# Changing a minibinder against a polyketide cyclase

The target was a polyketide cyclase from Nitrobacteraceae.

Target sequence: MKWIFAACATIALSACPAAAEISTDAARASVAPFYKALNAEFAKDSPDLIRQSTAADWVSCRGNNVCNTRDEVIAGIGQRLKSVPDLKWEIKDVLVSGNQVTIRGEATGTPAADFMGAPHSGKSFKVMSIDVHTIEGGKMVRSYHIEDWIGAVRQLTTN

Starting minibinder: GLAEKQAQLERVKAEFRRLKAAGQLTRAQAEEYIAFLRPFLRSYPRYVLRQLDNGDLDPEDIADFNEYIDFFEQVAAQIDLLAEAEEQRRQQ

Modelled complex:
Amino acid sequence: MKWIFAACATIALSACPAAAEISTDAARASVAPFYKALNAEFAKDSPDLIRQSTAADWVSCRGNNVCNTRDEVIAGIGQRLKSVPDLKWEIKDVLVSGNQVTIRGEATGTPAADFMGAPHSGKSFKVMSIDVHTIEGGKMVRSYHIEDWIGAVRQLTTN
Amino acid sequence: GLAEKQAQLERVKAEFRRLKAAGQLTRAQAEEYIAFLRPFLRSYPRYVLRQLDNGDLDPEDIADFNEYIDFFEQVAAQIDLLAEAEEQRRQQ
Repeated sequence: MKWIFAACATIALSACPAAAEISTDAARASVAPFYKALNAEFAKDSPDLIRQSTAADWVSCRGNNVCNTRDEVIAGIGQRLKSVPDLKWEIKDVLVSGNQVTIRGEATGTPAADFMGAPHSGKSFKVMSIDVHTIEGGKMVRSYHIEDWIGAVRQLTTN
Repeated sequence: GLAEKQAQLERVKAEFRRLKAAGQLTRAQAEEYIAFLRPFLRSYPRYVLRQLDNGDLDPEDIADFNEYIDFFEQVAAQIDLLAEAEEQRRQQ
């Protein structure tokens, strides 16, 4: 007669509440004003659009944890919109994991002067961006991002 | 030569970050940092692109280029914020 050792090791898993995942539509709605703010068409509204989509203590980081406050981001985007007066930034993909939203974006523009070390030429760039946002209460509270700016410089200096 | 310029860049970054965190960064100091950074703008991206084309670029070179661009933009943003604060005081 053999004893049955039915120890259910999954009891702890069944007792853990599952974290709710935000929908793709909700994620897109939460970030949409921010991406609108990156377009030259809406440059006048850009500060308000950024405040609408972000918490007051929002932090946005690029590179090795070099981070900017919300006001610093607003100022930096304002400078970018002056430098690239036809800047366009489109959401291409939205990927959601829990309350984190990954955005693959596409930026196009024709710099009005020298740009990131590329001499002014009248040429345009088209580059990809990757952004990861943490969403709380329908607003971004933390962002990590990278853009293919070296690719932009290549496009602006080729030929 | 090159080691001295790299060390100087690191000192400038550390000084800027310290002054900014302490609320002691002046507009004049930020403008001096931009003047220090500006000569690198043309040469650094061209170096990175050359290394990429030659197959000699490593991931740290890309991260360093991105950090340089971000630091330049951070200093420029501080100039705008400090200028705005100064203008608001004049209007009072």

All structures and binding effects here were computed, and confirming them would take experiments.

## 1. Position 73

Methionine in place of binder Glu73 was flagged for a predicted loss of affinity. Glutamate had formed salt bridges with target Arg62 and Arg80, and the mutant could not be placed reliably, suggesting that these arginines needed an opposing charge. The starting sequence remained the working design.

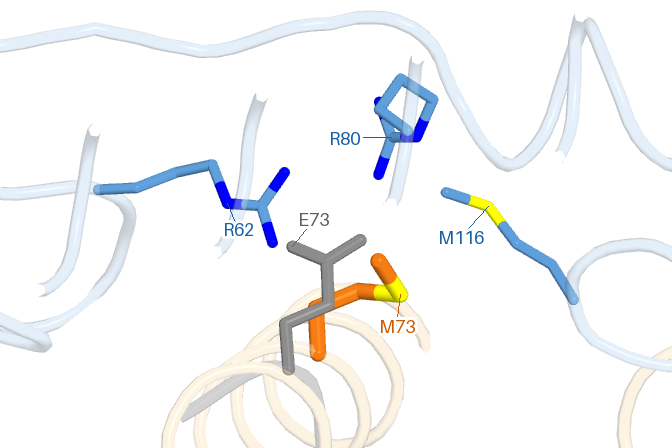
Methionine (orange) in place of binder Glu73 (gray), with target Arg62, Arg80 and Met116 (blue). The close-ups each come from a single predicted structure, whose polar contacts are dashed; the text goes by what most predictions agree on, which may be fewer bonds.

## 2. Positions 67 and 76

With aspartate in place of Glu67 and leucine in place of Ala76, the binder's modelled interface became neither stronger nor weaker. Position 67 stayed peripheral, while position 76 lost its backbone hydrogen bond to target Gln79 at no evident cost. Neither change was kept.

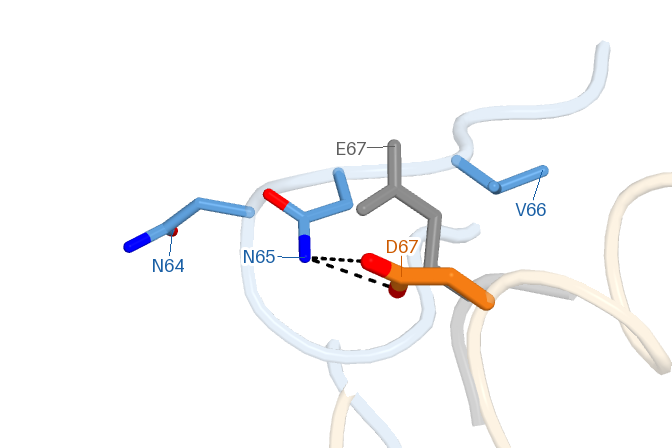
Aspartate in place of binder Glu67, with target Asn64, Asn65 and Val66.

## 3. Positions 4 and 66

The binder received proline in place of Glu4 and aspartate in place of Asn66, and predicted binding improved. Asn66 had only grazed target Arg62, whereas Asp66 rested against it and hydrogen-bonded to it through the binder backbone. Meanwhile, binder Asp70 left Arg62 and bonded to target Asn68.

Position 4 made no lasting contact, so an acid beside the arginine was the likelier cause, though neither change was tested alone. Both entered the working design.

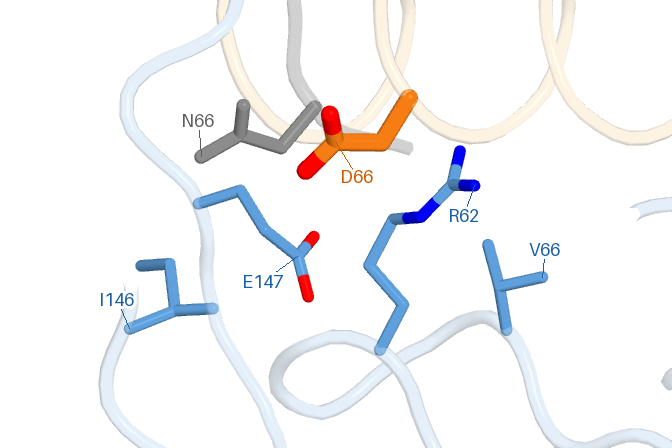
Aspartate in place of binder Asn66, with target Arg62, Val66, Ile146 and Glu147.

## 4. Positions 63 and 70

All told, the mutant with tyrosine in place of Ala63 and valine in place of Asp70 was predicted to bind far more weakly. It had no dependable bound arrangement and was dropped. Ala63 had made no stable contact, but Asp70 had touched target Val66 and hydrogen-bonded to target Asn68, a bond valine's side chain cannot make.

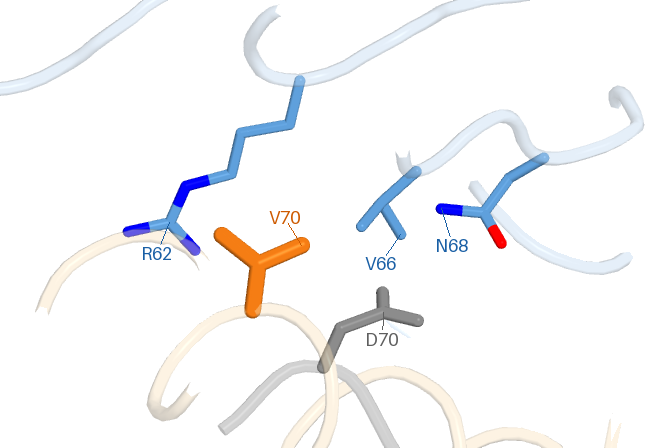
Valine in place of binder Asp70, with target Arg62, Val66 and Asn68.

## 5. Positions 66 and 77

Proline in place of binder Asp66, with glycine in place of Ala77, was expected to strongly disfavor complex formation. The original residues had met target Arg62, Ala75 and Gln79, but no convincing complex emerged for the mutant. Either replacement could have destabilized the binder's third helix, and neither was retained.

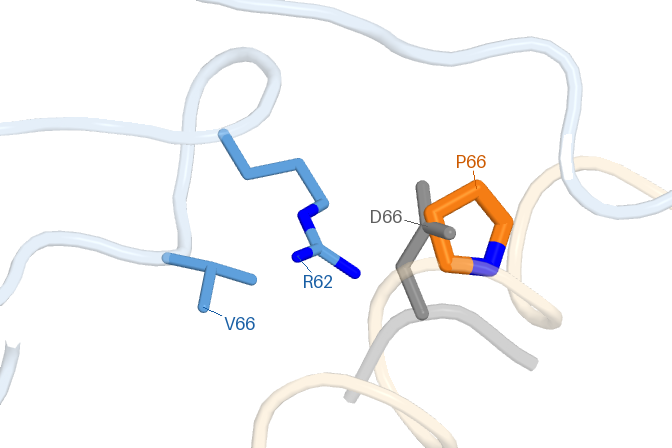
Proline in place of binder Asp66, with target Arg62 and Val66.

## 6. Position 62

The computed effect of valine in place of binder Ile62 was highly unfavorable for binding. The mutant's placement was uncertain, and isoleucine stayed. Since Ile62 had made no persistent target contact, the contacts did not explain this result.

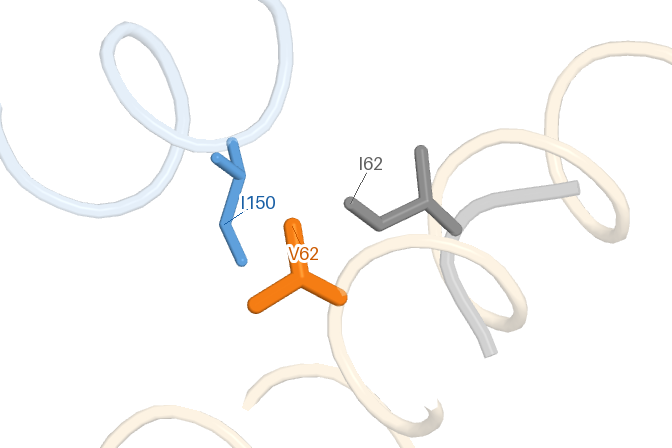
Valine in place of binder Ile62, with target Ile150.

## 7. Positions 70 and 80

Asparagine in place of binder Asp70, with glutamine in place of Asp80, was flagged for lower predicted affinity. Position 70 lost its hydrogen bond to target Asn68. Position 80 still bonded to target Gln79 but lost its salt bridge with target Lys82. Neutral amides apparently served less well at one or both sites, so the acids stayed.

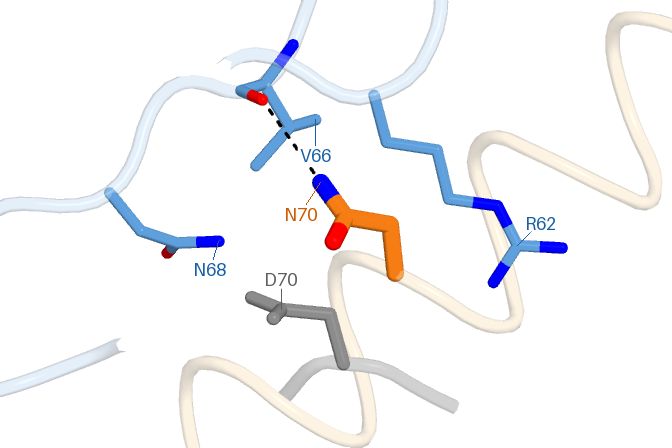
Asparagine in place of binder Asp70, with target Arg62, Val66 and Asn68.

## 8. Position 52

With glutamate in place of binder Leu52, the modelled interface became stronger. Leucine had merely brushed target Arg154, while glutamate formed a salt bridge with it, probably a better use of a position facing positive charge. Although binder Pro45 lost contact with target Val153, the change joined the working design.

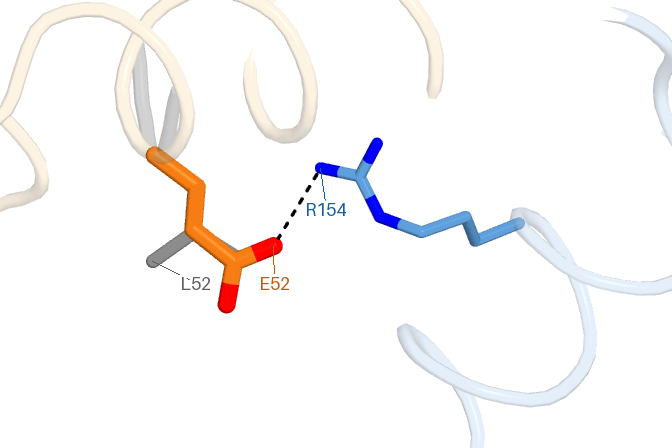
Glutamate in place of binder Leu52, with target Arg154.

## 9. Position 76

The binder received leucine in place of Ala76, and predicted binding declined sharply. Alanine had nestled against target Gln79, which leucine hardly reached. The binder shifted, and its Asp53 lost a salt bridge with target Arg154. Leucine had been tolerated in mutant 2, so the cost of its bulk seemed to depend on the surrounding sequence. Alanine stayed.

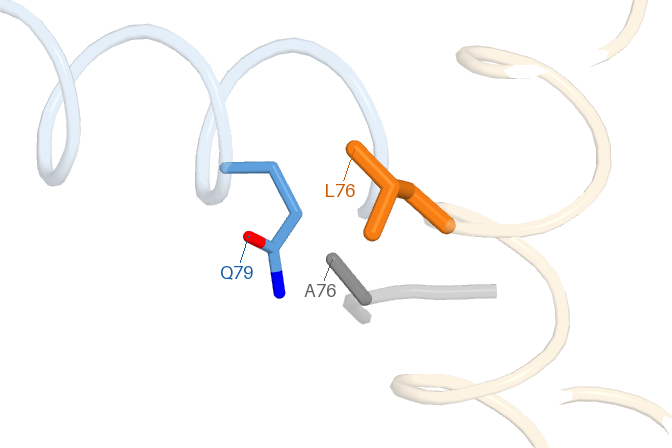
Leucine in place of binder Ala76, with target Gln79.

## 10. Position 49

Overall, the mutant with phenylalanine in place of Leu49 was predicted to bind much more weakly. Leucine had lain against target Arg154 and hydrogen-bonded to it through the binder backbone. The mutant found no reliable fit, perhaps because the rigid ring was too large, and was discarded.

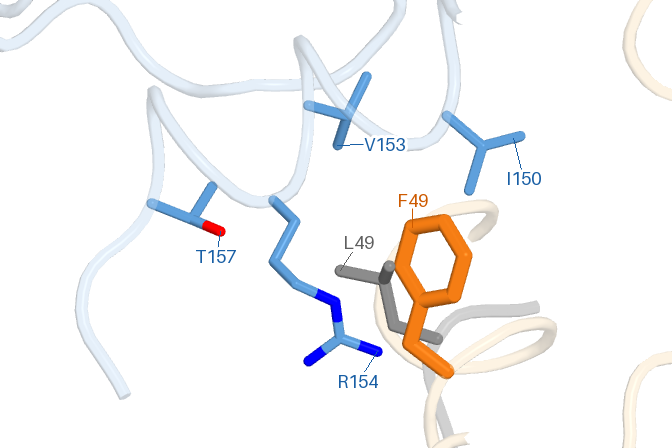
Phenylalanine in place of binder Leu49, overlaid on the earlier pose, with target Ile150, Val153 and Arg154.

## 11. Position 67

Aspartate in place of binder Glu67 was expected to leave complex formation about the same. The shorter acid gave up a glancing contact with target Val66, and gains and losses elsewhere apparently balanced. The working design kept glutamate.

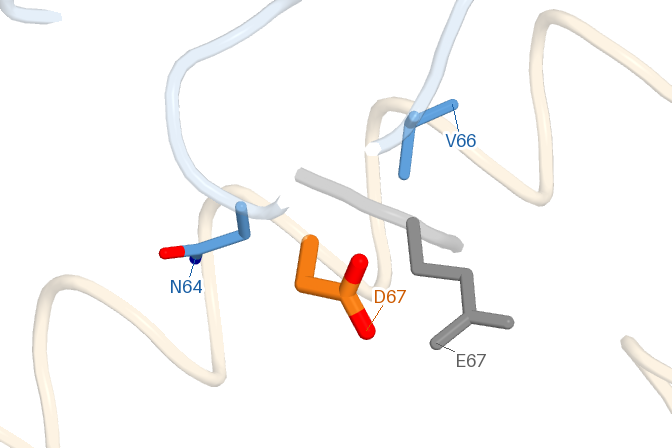
Aspartate in place of binder Glu67, with target Asn64 and Val66.

## 12. Positions 49 and 67

Isoleucine in place of binder Leu49, with phenylalanine in place of Glu67, had a favorable computed effect on binding. Ile49 lost the backbone hydrogen bond but pressed against target Val153 as well as Arg154, while Phe67 only skimmed target Val66. Binder Ile69 gained contacts with target Arg62 and Trp149, and binder Lys13 bonded to target Asn68. Better nonpolar packing may have helped, but the credit could not be divided. Both changes were kept.

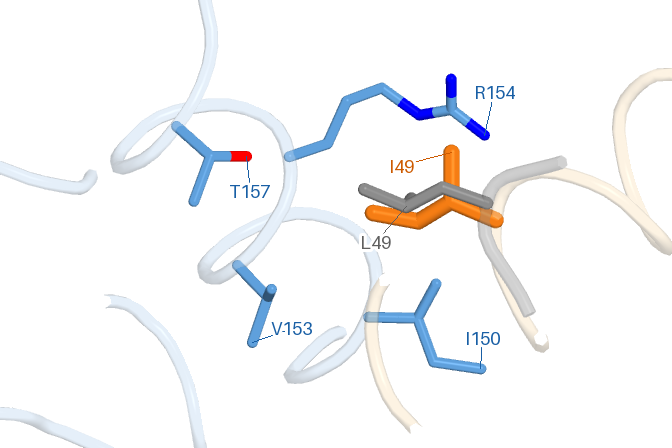
Isoleucine in place of binder Leu49, with target Ile150, Val153 and Arg154.

## 13. Positions 13 and 17

Methionine in place of binder Lys13, with glutamine in place of Arg17, was flagged for a large predicted affinity loss. Lys13 had hydrogen-bonded to target Asn68, and Arg17 had engaged the target's Cys67 backbone and Glu72 charge. Their replacements scarcely reached target Val66, and the binder shifted, possibly after losing these polar links. Both were dropped.

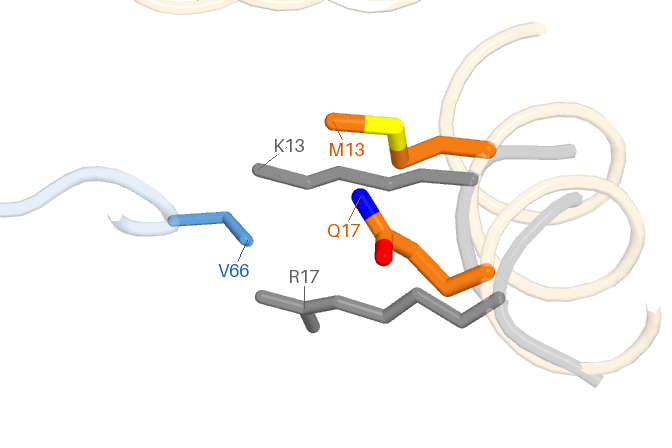
Methionine and glutamine in place of binder Lys13 and Arg17, with target Val66 and the old binder overlaid on the new pose.

## 14. Positions 10 and 66

With aspartate in place of Glu10 and alanine in place of Asp66, the binder's modelled interface became weaker. Position 10 lost a faint contact with target Asn65. Ala66 still touched target Arg62, hinting that charge mattered there beyond packing. Neither change was adopted.

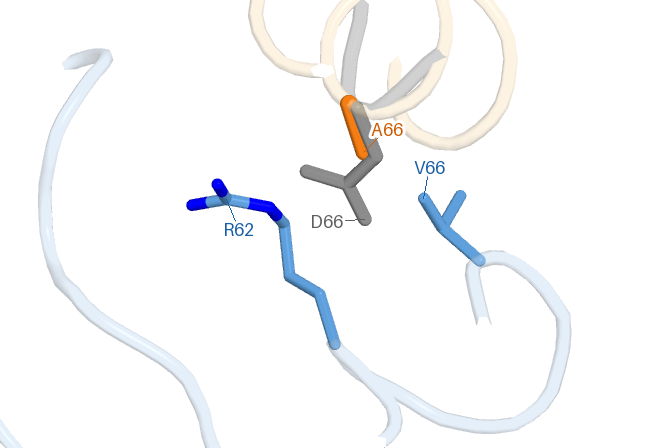
Alanine in place of binder Asp66, with target Arg62 and Val66.

## 15. Position 3

The binder received glycine in place of Ala3, and predicted binding declined. Neither residue made lasting target contact, though binder Lys13 lost its bond to target Asn68. The contacts offered no clear explanation, but glycine may have loosened the first helix. Alanine stayed.

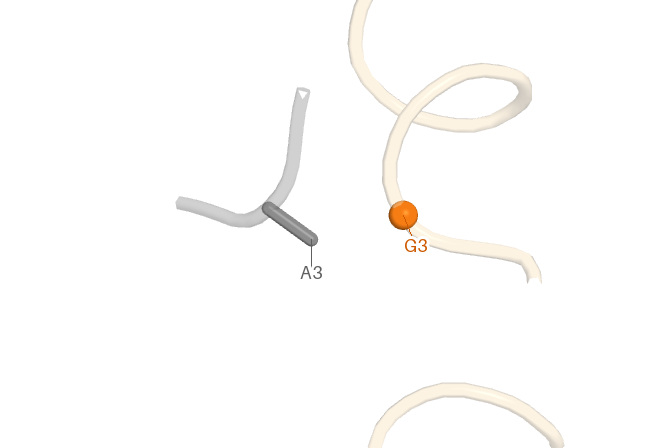
Glycine in place of binder Ala3, with the old binder overlaid on the new pose.

## 16. Positions 69 and 77

All told, the mutant with glycine in place of Ile69 and histidine in place of Ala77 was predicted to bind far more weakly. Ile69 had leaned on target Arg62, Met116 and Trp149, and Ala77 on target Ala75. Lost packing, crowding by histidine or both could explain why no credible complex emerged. The mutant was set aside.

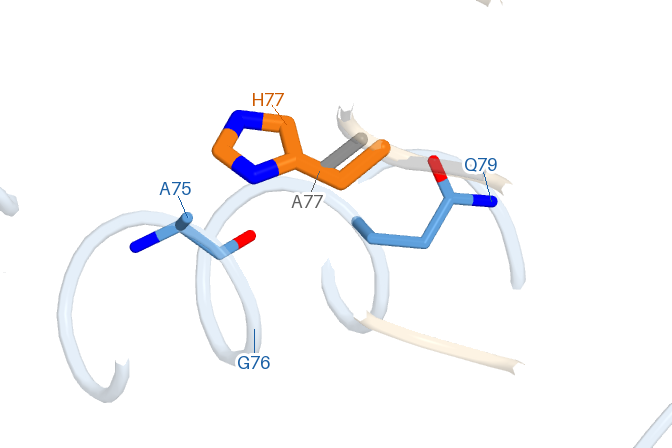
Histidine in place of binder Ala77, overlaid on the earlier pose, with target Ala75, Gly76 and Gln79.

## 17. Position 45

Alanine in place of binder Pro45 was expected to favor complex formation. Like proline, it sat against target Gly117, but binder Arg38 now met target Asp114, and binder Leu41 met target Met116 and Gly117. A more regular second helix may have fitted this loop better. The change was kept, although binder Lys13 and Arg17 lost their polar contacts.

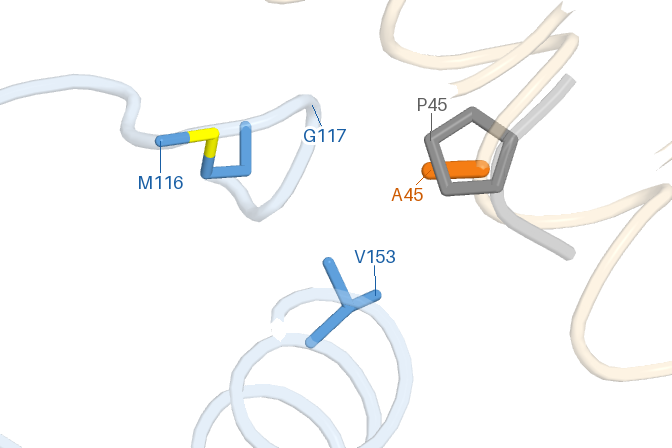
Alanine in place of binder Pro45, with target Met116, Gly117 and Val153.

## What the predictions favored

Mutant 17 was the best overall, with far better predicted binding than the start. It carried Pro4, Ala45, Ile49, Glu52, Asp66 and Phe67.

Final sequence: GLAPKQAQLERVKAEFRRLKAAGQLTRAQAEEYIAFLRPFLRSYARYVIRQEDNGDLDPEDIADFDFYIDFFEQVAAQIDLLAEAEEQRRQQ

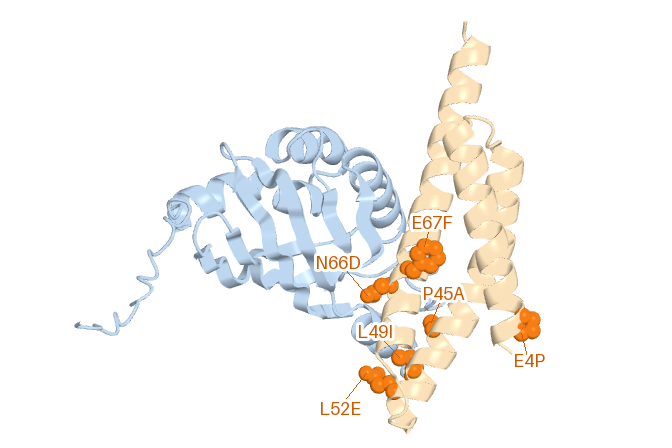
The final complex, with the target pale blue, the binder pale orange and side chains differing from the start as orange spheres.

The binder's second and third helices carried most of the interface. The predictions favored binder acids facing the target's positive charges: Glu52 and Asp53 at Arg154, Asp66 at Arg62, Glu73 at Arg80, and Asp80 at Lys82. Binder Asp70 hydrogen-bonded to target Asn68, while binder Lys20 and Arg42 paired with target Glu72 and Asp114.

Nonpolar binder residues Leu41, Val48, Ile49, Ile62, Phe65 and Ile69 covered target Met116, Trp149, Ile150 and Val153, and small alanines suited binder positions 45, 76 and 77. The predictions argued against neutralizing the interface acids, shortening Ile62 or putting phenylalanine at position 49. Largely on evidence from paired changes, they also discouraged replacing binder Lys13 and Arg17 together, adding glycine to the helices or introducing proline into the third helix.